Scientist: How does an antibody grip a surface where charged and polar side chains sit among hydrophobic ones, across strands, a loop and a helix? That is the problem at this site on the sigma 54 modulation protein / S30EA ribosomal protein from Nitrobacteraceae.

The target is: MQIAPEITFEGSESSDAARSQILSEIERLETHHHRITGCRVKVIAPSHKHRHGVGFQVHIWLTMPPHENIVVNQSGTNDVRHEHAQVAIKDAFAALRRQVDSLAA

The starting Fv is: VH: QVQLVQSGAEVKKPGASVKVSCKASGYTFTDYNINWMRQAPGQGLEWMGWISPKEGDTTYADKFQGRVTFTLDTSISTAYMELSRLRSDDTAVYYCARNLGVNIFVGFDKWGQGTLVTVSS VL: DVVMTQSPLSLPVTLGQPASISCRSSQSLDDDFFGAFLHWYLQKPGQSPQLLIYLGSNRAWGVPDRFSGSGSGTDFTLKISRVEAEDVGVYYCMQSRQAPPTFGQGTKLEIK

Predicted structure:
């Protein structure tokens, strides 16, 4: 991995499993996009107070000079699969990957 | 390249409706919300609302609630804005624009060329 | 709604000189992850708006580095270090922190 990503968790303690998954996703991006110089990720746990069906949210900010910062907000909407951090992280990076791939073309 | 191409200029009478199209190309249509703005002659920009191609959800600015409808045809990557019960003060250039980023409201990085709608008797 | 107030509304500038446009919001636009939900657009005569600066200080693709955005909270500034003829047009700030997104009134930049 060529970059030092910033990974933060809100509303829960950090998870070694989620952190490892995020690092793996970033390494996969770097395999095809050598100009990536930064990646910031925030994983936001659902509120325990209310809102059935609200899951994890994932924010990503990717830096790829000279042209663009790419930002993703994976909402914790009514997709029950996002009750699991692993799915929310996977979906956020899938969306990011589509955006990055289209820019590299 | 990312493009938003709008339908051509329209002239309408008061009381009529207008439907403006906005065809997207060069990106995954369902990853970005489409926003609609208008600009009356010699005036500033006004946000009308947005539609989410992924979920179909709409949000309309209060001023236009009840008169504007946003729709989609995802098979041809096209968004539509229909404004009804037109008045002379609806004369404006109407723009579609996508949000910068994925599923986040961080400004509009790509705009259509604009569609002039003139409402006159 | 968040009120956005630009100053000045008219800005005559000599070619090659700096220019500065102020934008003030009625509420804070800050976010701890994304920076500020404050964006700048230029609308050149006869054209659609084009994004210059997003999230407070980030230049959009293709925007020359003589453009810069700064500020936080409720006070934001767009600067042009050396004005060129192609910079003529109306500049708008916009907030997207709170729905609905709202624009400033515009600042018309002209070469004098």
């Amino acid at each position: 991995m060529q970059i030092a990503p910033e990974i933060t968790f809100e509303g829960s303690e950090s998870s070694d499993a989620a952190r490892s998954q995020i690092l793996s996703e970033i390494e996969r991006l770097e395999t095809h996009h050598h100009r990536i110089t930064g990646c910031r990720v925030k994983v936001i746990a659902p509120s325990h107070k209310h809102r059935h069906g609200v899951g994890f949210q994932v924010h990503i900010w990717l830096t790829m000079p000279p042209h663009e910062n790419i930002v993703v907000n994976q909402s914790g909407t009514n997709d029950v699969r996002h009750e699991h951090a692993q799915v929310a992280i996977k979906d956020a990076f899938a969306a990011l990957r589509r955006q990055v791939d289209s820019l590299a073309a | 390249q990312v493009q938003l191409v709008q339908s051509g200029a329209e002239v309408k009478k008061p009381g009529a409706s207008v439907k403006v199209s906005c065809k997207a190309s060069g990106y995954t249509f369902t990853d970005y919300n489409i926003n609609w703005m208008r600009q009356a002659p010699g005036q500033g920009l006004e946000w009308m609302g947005w539609i989410s191609p992924k979920e179909g959800d709409t949000t309309y600015a209060d001023k236009f609630q009840g008169r504007v409808t946003f729709t989609l045809d995802t098979s041809i990557s096209t968004a539509y804005m229909e404004l009804s019960r037109l008045r002379s003060d609806d004369t404006a250039v109407y723009y579609c624009a996508r949000n910068l980023g994925v599923n986040i409201f961080v400004g509009f990085d790509k705009w259509g060329q604009g569609t002039l709608v003139t409402v006159s008797s | 709604d968040v009120v956005m107030t630009q100053s000045p509304l008219s800005l005559p500038v000599t070619l090659g000189q700096p220019a500065s446009i102020s934008c003030r919001s009625s509420q804070s636009l800050d976010d701890d992850f994304f920076g500020a939900f404050l964006h700048w657009y230029l609308q050149k005569p006869g054209q659609s708006p084009q994004l210059l600066i997003y999230l407070g200080s980030n230049r959009a693709w293709g925007v020359p580095d003589r453009f810069s955005g700064s500020g936080s909270g409720t006070d934001f500034t767009l600067k042009i270090s050396r004005v060129e003829a192609e910079d003529v047009g109306v500049y708008y700030c916009m907030q997207s922190r709170q729905a609905p997104p709202t624009f400033g009134q515009g600042t018309k930049l002209e070469i004098k």

Colleague: All structures and outcomes here are computed, and none has been checked by experiment. Numbering is sequential along each chain, and binder residues carry VH or VL.

Scientist: The first trial is VH E55→Y with VL D32→Q/F34→D/N58→P. What happens?

Colleague: Predicted affinity falls sharply, and no reliable pose emerges. Originally VL D32 forms a salt bridge with target K42, VL F34 rests against target H59, W61 and V71, and VL N58 hydrogen-bonds to target N69. VH E55 has no steady contact. Putting a carboxylate on that largely hydrophobic patch is plausibly costly, though the changes cannot be separated.

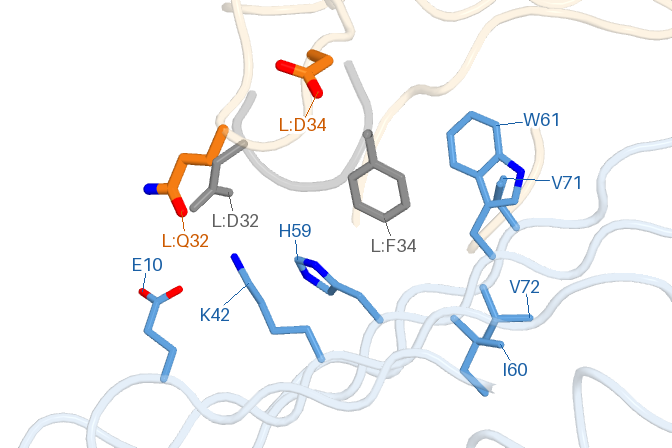
VL D32→Q/F34→D laid onto the earlier pose near target K42, H59 and W61, with old side chains gray, new ones orange and target residues blue. Throughout, dashed lines are the polar contacts of just the one model drawn; the description keeps to bonds found in a majority of the models.

Scientist: What about VH D31→N/N103→T/V106→A with VL D32→E?

Colleague: It is far inferior to the start by the score, and cannot be placed confidently. VH D31 loses the charge that pairs with target R98, and alanine shortens VH V106, which lies against target V71. Either could matter, as could lengthening VL D32 beside target K42 and the like-charged E10. VH N103 only grazes the target.

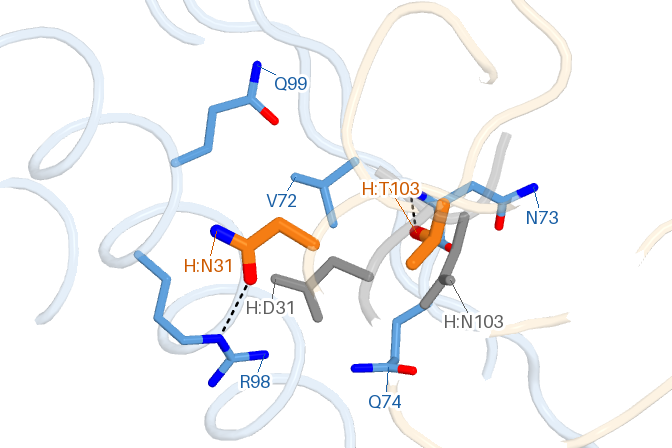
VH D31→N/N103→T with target N73, Q74 and R98.

Scientist: And VL Y54→H/N58→S, in the framework and CDR-L2?

Colleague: The pair is predicted to be strongly deleterious. Both original residues hydrogen-bond to target N69, the tyrosine also reaching its backbone, and VL N58 leans on target W61. The new pose is uncertain, but the shorter side chains may fail to reach these partners.

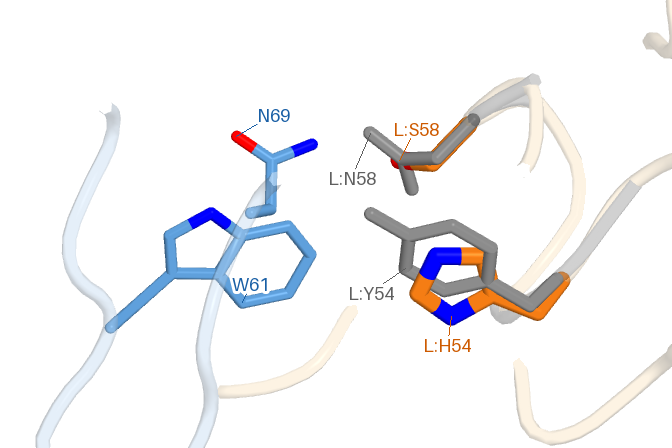
VL Y54→H/N58→S laid onto the earlier pose beside target W61 and N69.

Scientist: How does VH F105→L/G107→P fare in CDR-H3?

Colleague: By the model, it is much less likely to bind than the start. Neither original residue touches the target steadily, and the variant has no dependable pose, so contacts do not explain this. Proline may forbid a loop shape that glycine allows.

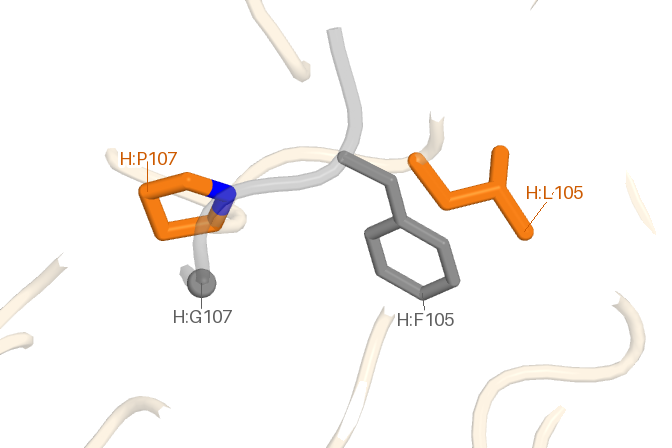
VH F105→L/G107→P, with no target residue close enough to draw.

Scientist: What follows from VH T28→D/R98→S with VL F33→L/W61→L?

Colleague: A large fall in predicted affinity, with no settled pose. In the start, VL F33 spreads across target R40, V41, K42, H59, I60 and W61, while VL W61 covers target H67 and E68. Leucine probably cannot replace those broad aromatic faces. The VH positions lack steady contacts but could contribute indirectly.

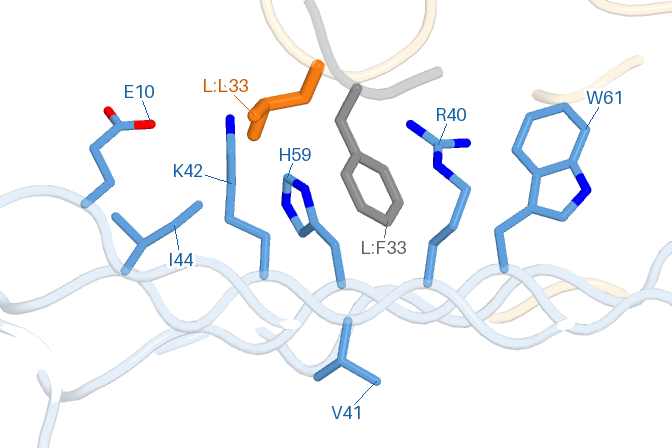
VL F33→L laid onto the earlier pose near target R40, K42, H59 and W61.

Scientist: And VH G101→W with VL F34→V?

Colleague: This is far inferior to the start by the score, and its placement is unresolved. VH G101 just brushes target V71, where tryptophan may not fit. Valine also removes the VL F34 ring from target H59, W61 and V71, so crowding and lost packing are both possible.

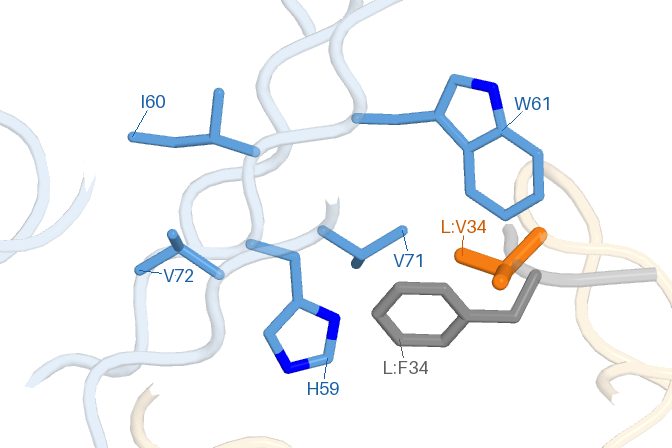
VL F34→V with target H59, W61 and V71.

Scientist: What does VH Y32→F/N99→D/V102→I/I104→T do?

Colleague: Predicted affinity rises, and this becomes the best design so far. VH I102 keeps the backbone hydrogen bonds to target V71 and N73 and the packing on V72, while its helix contact shifts from target Q99 to A95. That nonpolar neighbor may suit isoleucine. VH F32 still lies against target Q99, without the hydrogen bond. VH T104 meets target V72 and N73 rather than V71 and N73, and VH D99 has no steady contact. Elsewhere, VH D57 gains a hydrogen bond to target N78, and VH V106 leaves target V71. No single change can take the credit, and all are carried forward.

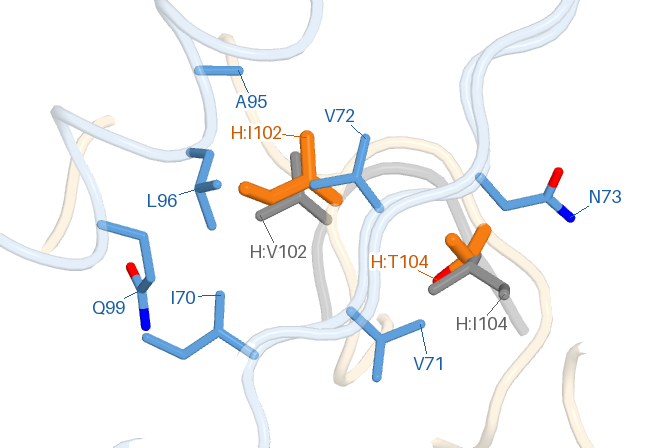
VH V102→I/I104→T with target V71, V72, N73 and A95.

Scientist: On that background, what about VH D57→Y with VL F34→T?

Colleague: It is predicted to be strongly deleterious, and gives no trustworthy pose. The changes remove the aspartate bonded to target N78 and the ring covering target H59, W61 and V71. Threonine, like aspartate and valine earlier, may be too small for that patch, although each comes with other changes.

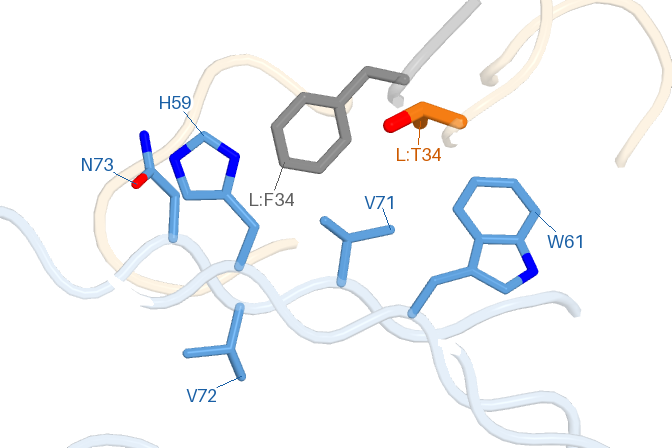
VL F34→T with target H59, W61 and V71.

Scientist: And VH D99→G/T104→N?

Colleague: That is inferior by the score to the best design so far. VH N104 trades packing on target V72 and N73 for a backbone hydrogen bond with N73. Meanwhile VH I102 loses its backbone pairing with target V71 and N73 and its packing on V72, which probably outweighs the gain. VH position 99 still lacks steady contact, but glycine might loosen the loop.

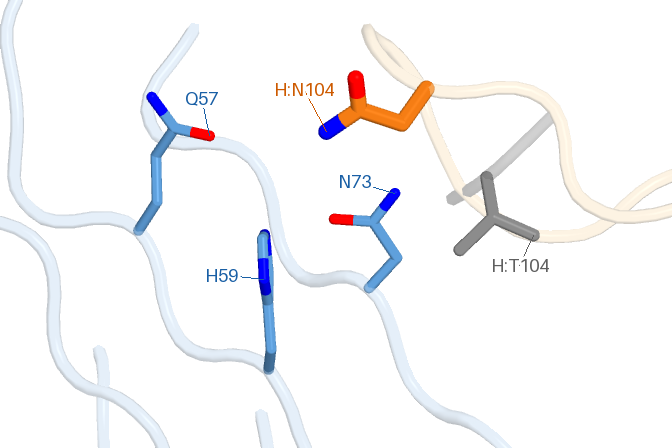
VH T104→N near target Q57, H59 and N73, with the old binder laid onto the new pose.

Scientist: How about VH N103→G/F105→N?

Colleague: The pair is predicted to be beneficial, and both join the best design so far. The new residues merely skim target N73, and the old ones also make little or no contact. Their neighbors respond, however: VH T104 swaps packing on target V72 and N73 for backbone pairing with N73, and VH V106 returns to target V71. I infer that the loop now fits the target strand better, perhaps helped by glycine's backbone freedom.

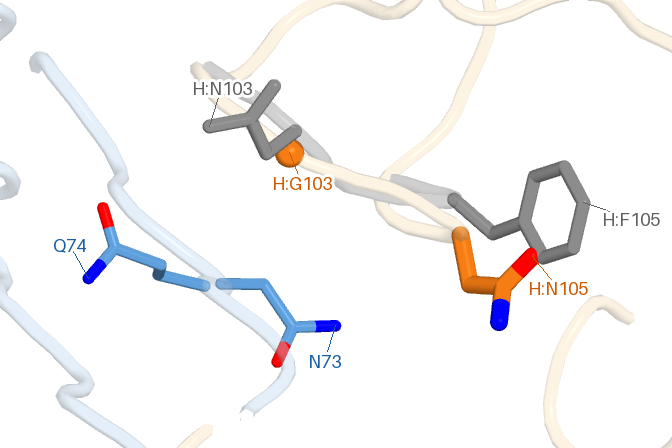
VH N103→G/F105→N with target N73 and Q74.

Scientist: What happens with VH D57→P and VL F33→L?

Colleague: Predicted affinity falls steeply. VL L33 keeps the backbone hydrogen bond to target R40 and packing on R40, K42 and H59, but no longer covers V41, I60 or W61. VH position 57 only grazes target N78 either way. VL N58 gains a hydrogen bond to target N69, while VH V106 loses packing on target N73. Leucine's smaller footprint is a likely cause, though proline could contribute.

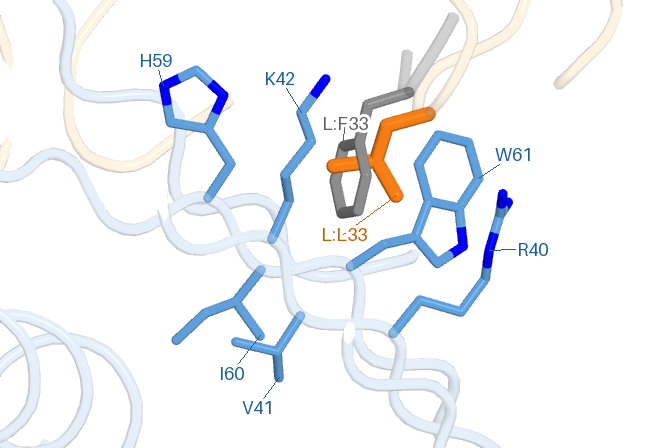
VL F33→L with target R40, V41, K42, H59, I60 and W61.

Scientist: And VH F32→T/D57→N/R98→T/I102→W?

Colleague: By the model, this is far less likely to bind. VH W102 lies against target Q74, giving up the backbone pairing with V71 and N73 and the packing on V72 and A95. Tryptophan seems too bulky for isoleucine's place between strand and helix. VH T32 also loses target Q99, while VH positions 57 and 98 stay largely uninvolved. Among other shifts, VH K54 approaches the like-charged target R81.

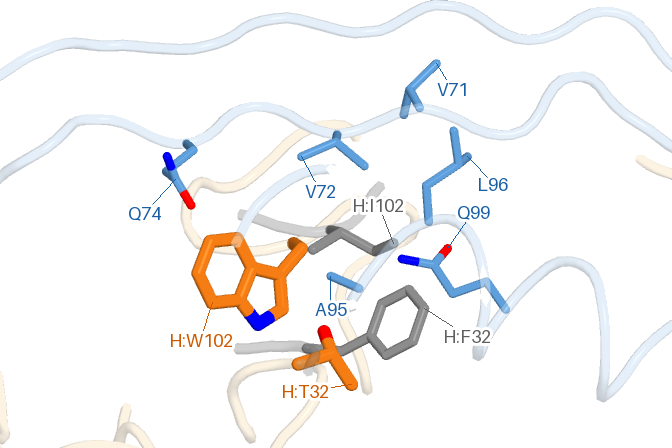
VH F32→T/I102→W with target V72, Q74, A95 and Q99.

Scientist: What about VH D31→S/R98→L with VL D32→A/F33→V?

Colleague: It is far inferior by the score, with no convincing pose. The acids that pair with target R98 and K42 disappear, as does the VL F33 ring spanning the target strands. Losing charge pairing and packing together could explain it. VH R98 has no steady contact to lose.

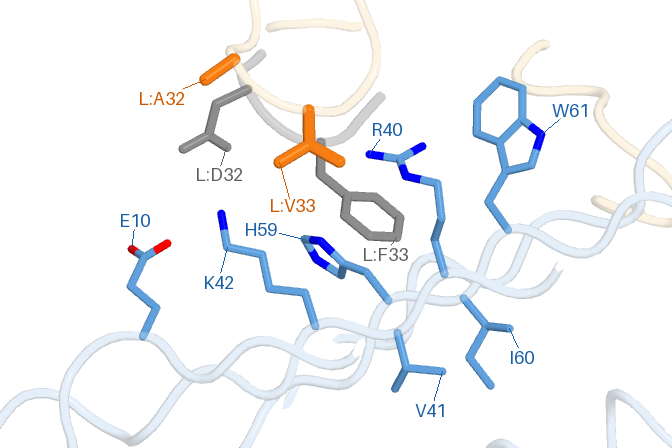
VL D32→A/F33→V laid onto the earlier pose near target E10, R40, K42 and W61.

Scientist: How does VH F32→Y/L100→I/G103→N/T104→I compare?

Colleague: Predicted affinity falls relative to the best design so far. VH I104 rests on target N73 without threonine's backbone pairing, VH V106 leaves that residue, and VL D32 loses its salt bridge to target K42. VH N103 makes only glancing contact. There are gains, including VH I100 against target E68 and a hydrogen bond from VH Y32 to target Q99, but apparently they do not compensate.

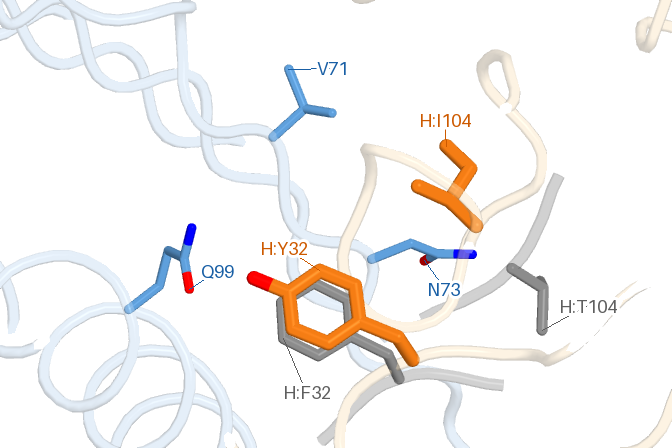
VH F32→Y/T104→I with target V71, N73 and Q99.

Scientist: And VH R98→K/I102→Y with VL D32→E/L55→N?

Colleague: That set is predicted to be strongly deleterious, and leaves the pose undetermined. Tyrosine may crowd the space VH I102 occupies beside target V72 and A95. Asparagine replaces the nonpolar VL L55 against target W61, and glutamate may disturb the pairing with target K42. An indirect effect of VH K98 cannot be excluded.

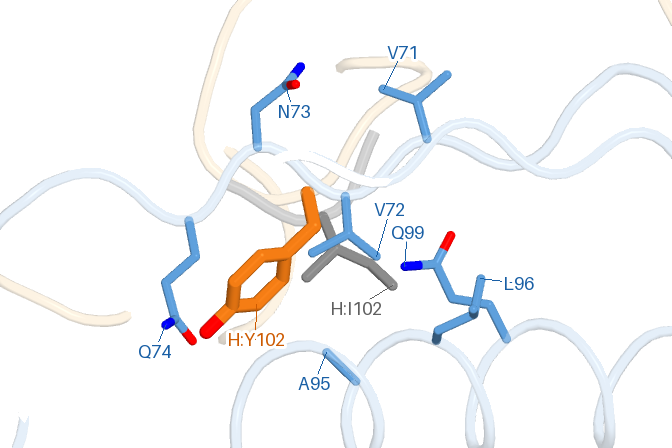
VH I102→Y with target V71, V72, N73 and A95.

Scientist: What does VH F32→Y/I102→V give?

Colleague: Restoring these starting residues is inferior by the score. VH V102 has the same partners as isoleucine, and VH Y32 adds a hydrogen bond to target Q99, but VH V106 loses packing on target N73. The contacts explain little here. The predictions prefer phenylalanine and isoleucine as a pair, without showing which matters.

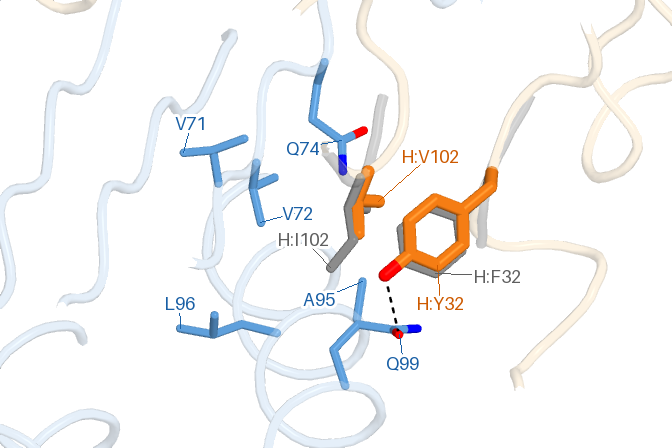
VH F32→Y/I102→V with target V72, A95 and Q99.

Scientist: Which design is best overall?

Colleague: The one carrying VH Y32→F/N99→D/V102→I/N103→G/I104→T/F105→N, with VL unchanged. It is far superior to the start by the score, and its predicted interface is moderately confident.

Its sequence is: VH: QVQLVQSGAEVKKPGASVKVSCKASGYTFTDFNINWMRQAPGQGLEWMGWISPKEGDTTYADKFQGRVTFTLDTSISTAYMELSRLRSDDTAVYYCARDLGIGTNVGFDKWGQGTLVTVSS VL: DVVMTQSPLSLPVTLGQPASISCRSSQSLDDDFFGAFLHWYLQKPGQSPQLLIYLGSNRAWGVPDRFSGSGSGTDFTLKISRVEAEDVGVYYCMQSRQAPPTFGQGTKLEIK

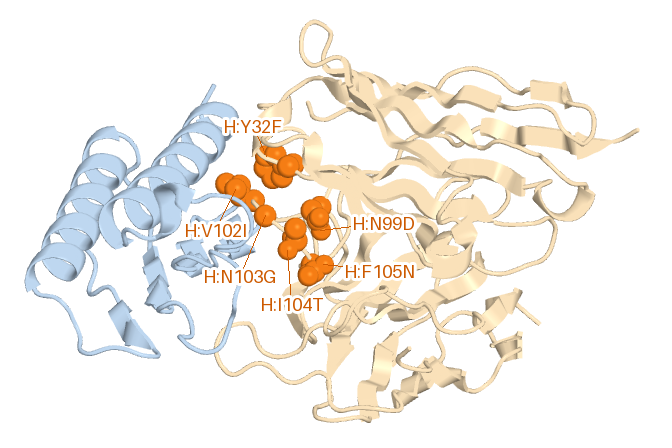
The whole final complex, with the target pale blue, the binder pale orange and side chains that differ from the start as orange spheres.

Scientist: So what does this target want from a binder?

Colleague: The predictions favor a CDR-H3 that pairs its backbone with target V71 and N73, through VH I102 and T104. They favor a medium aliphatic side chain at VH 102 against target V72 and A95, with VH G103 and N105 alongside and VH V106 adding packing. On the helix, VH F32 meets target Q99 and the acidic VH D31 pairs with target R98.

In VL, they favor aromatic F33 and F34 over the patch around target H59 and W61, supported by the nonpolar VL L55. VL D32 supplies an acid for target K42, VL Y54 hydrogen-bonds to target N69, and VL W61 covers the target loop from P66 to E68.

Because every trial combines changes, the cautions remain inferences: avoid shrinking the VL aromatics, removing the paired acids, placing a large ring at VH 102, or trading CDR-H3 backbone pairing for scattered hydrogen bonds elsewhere.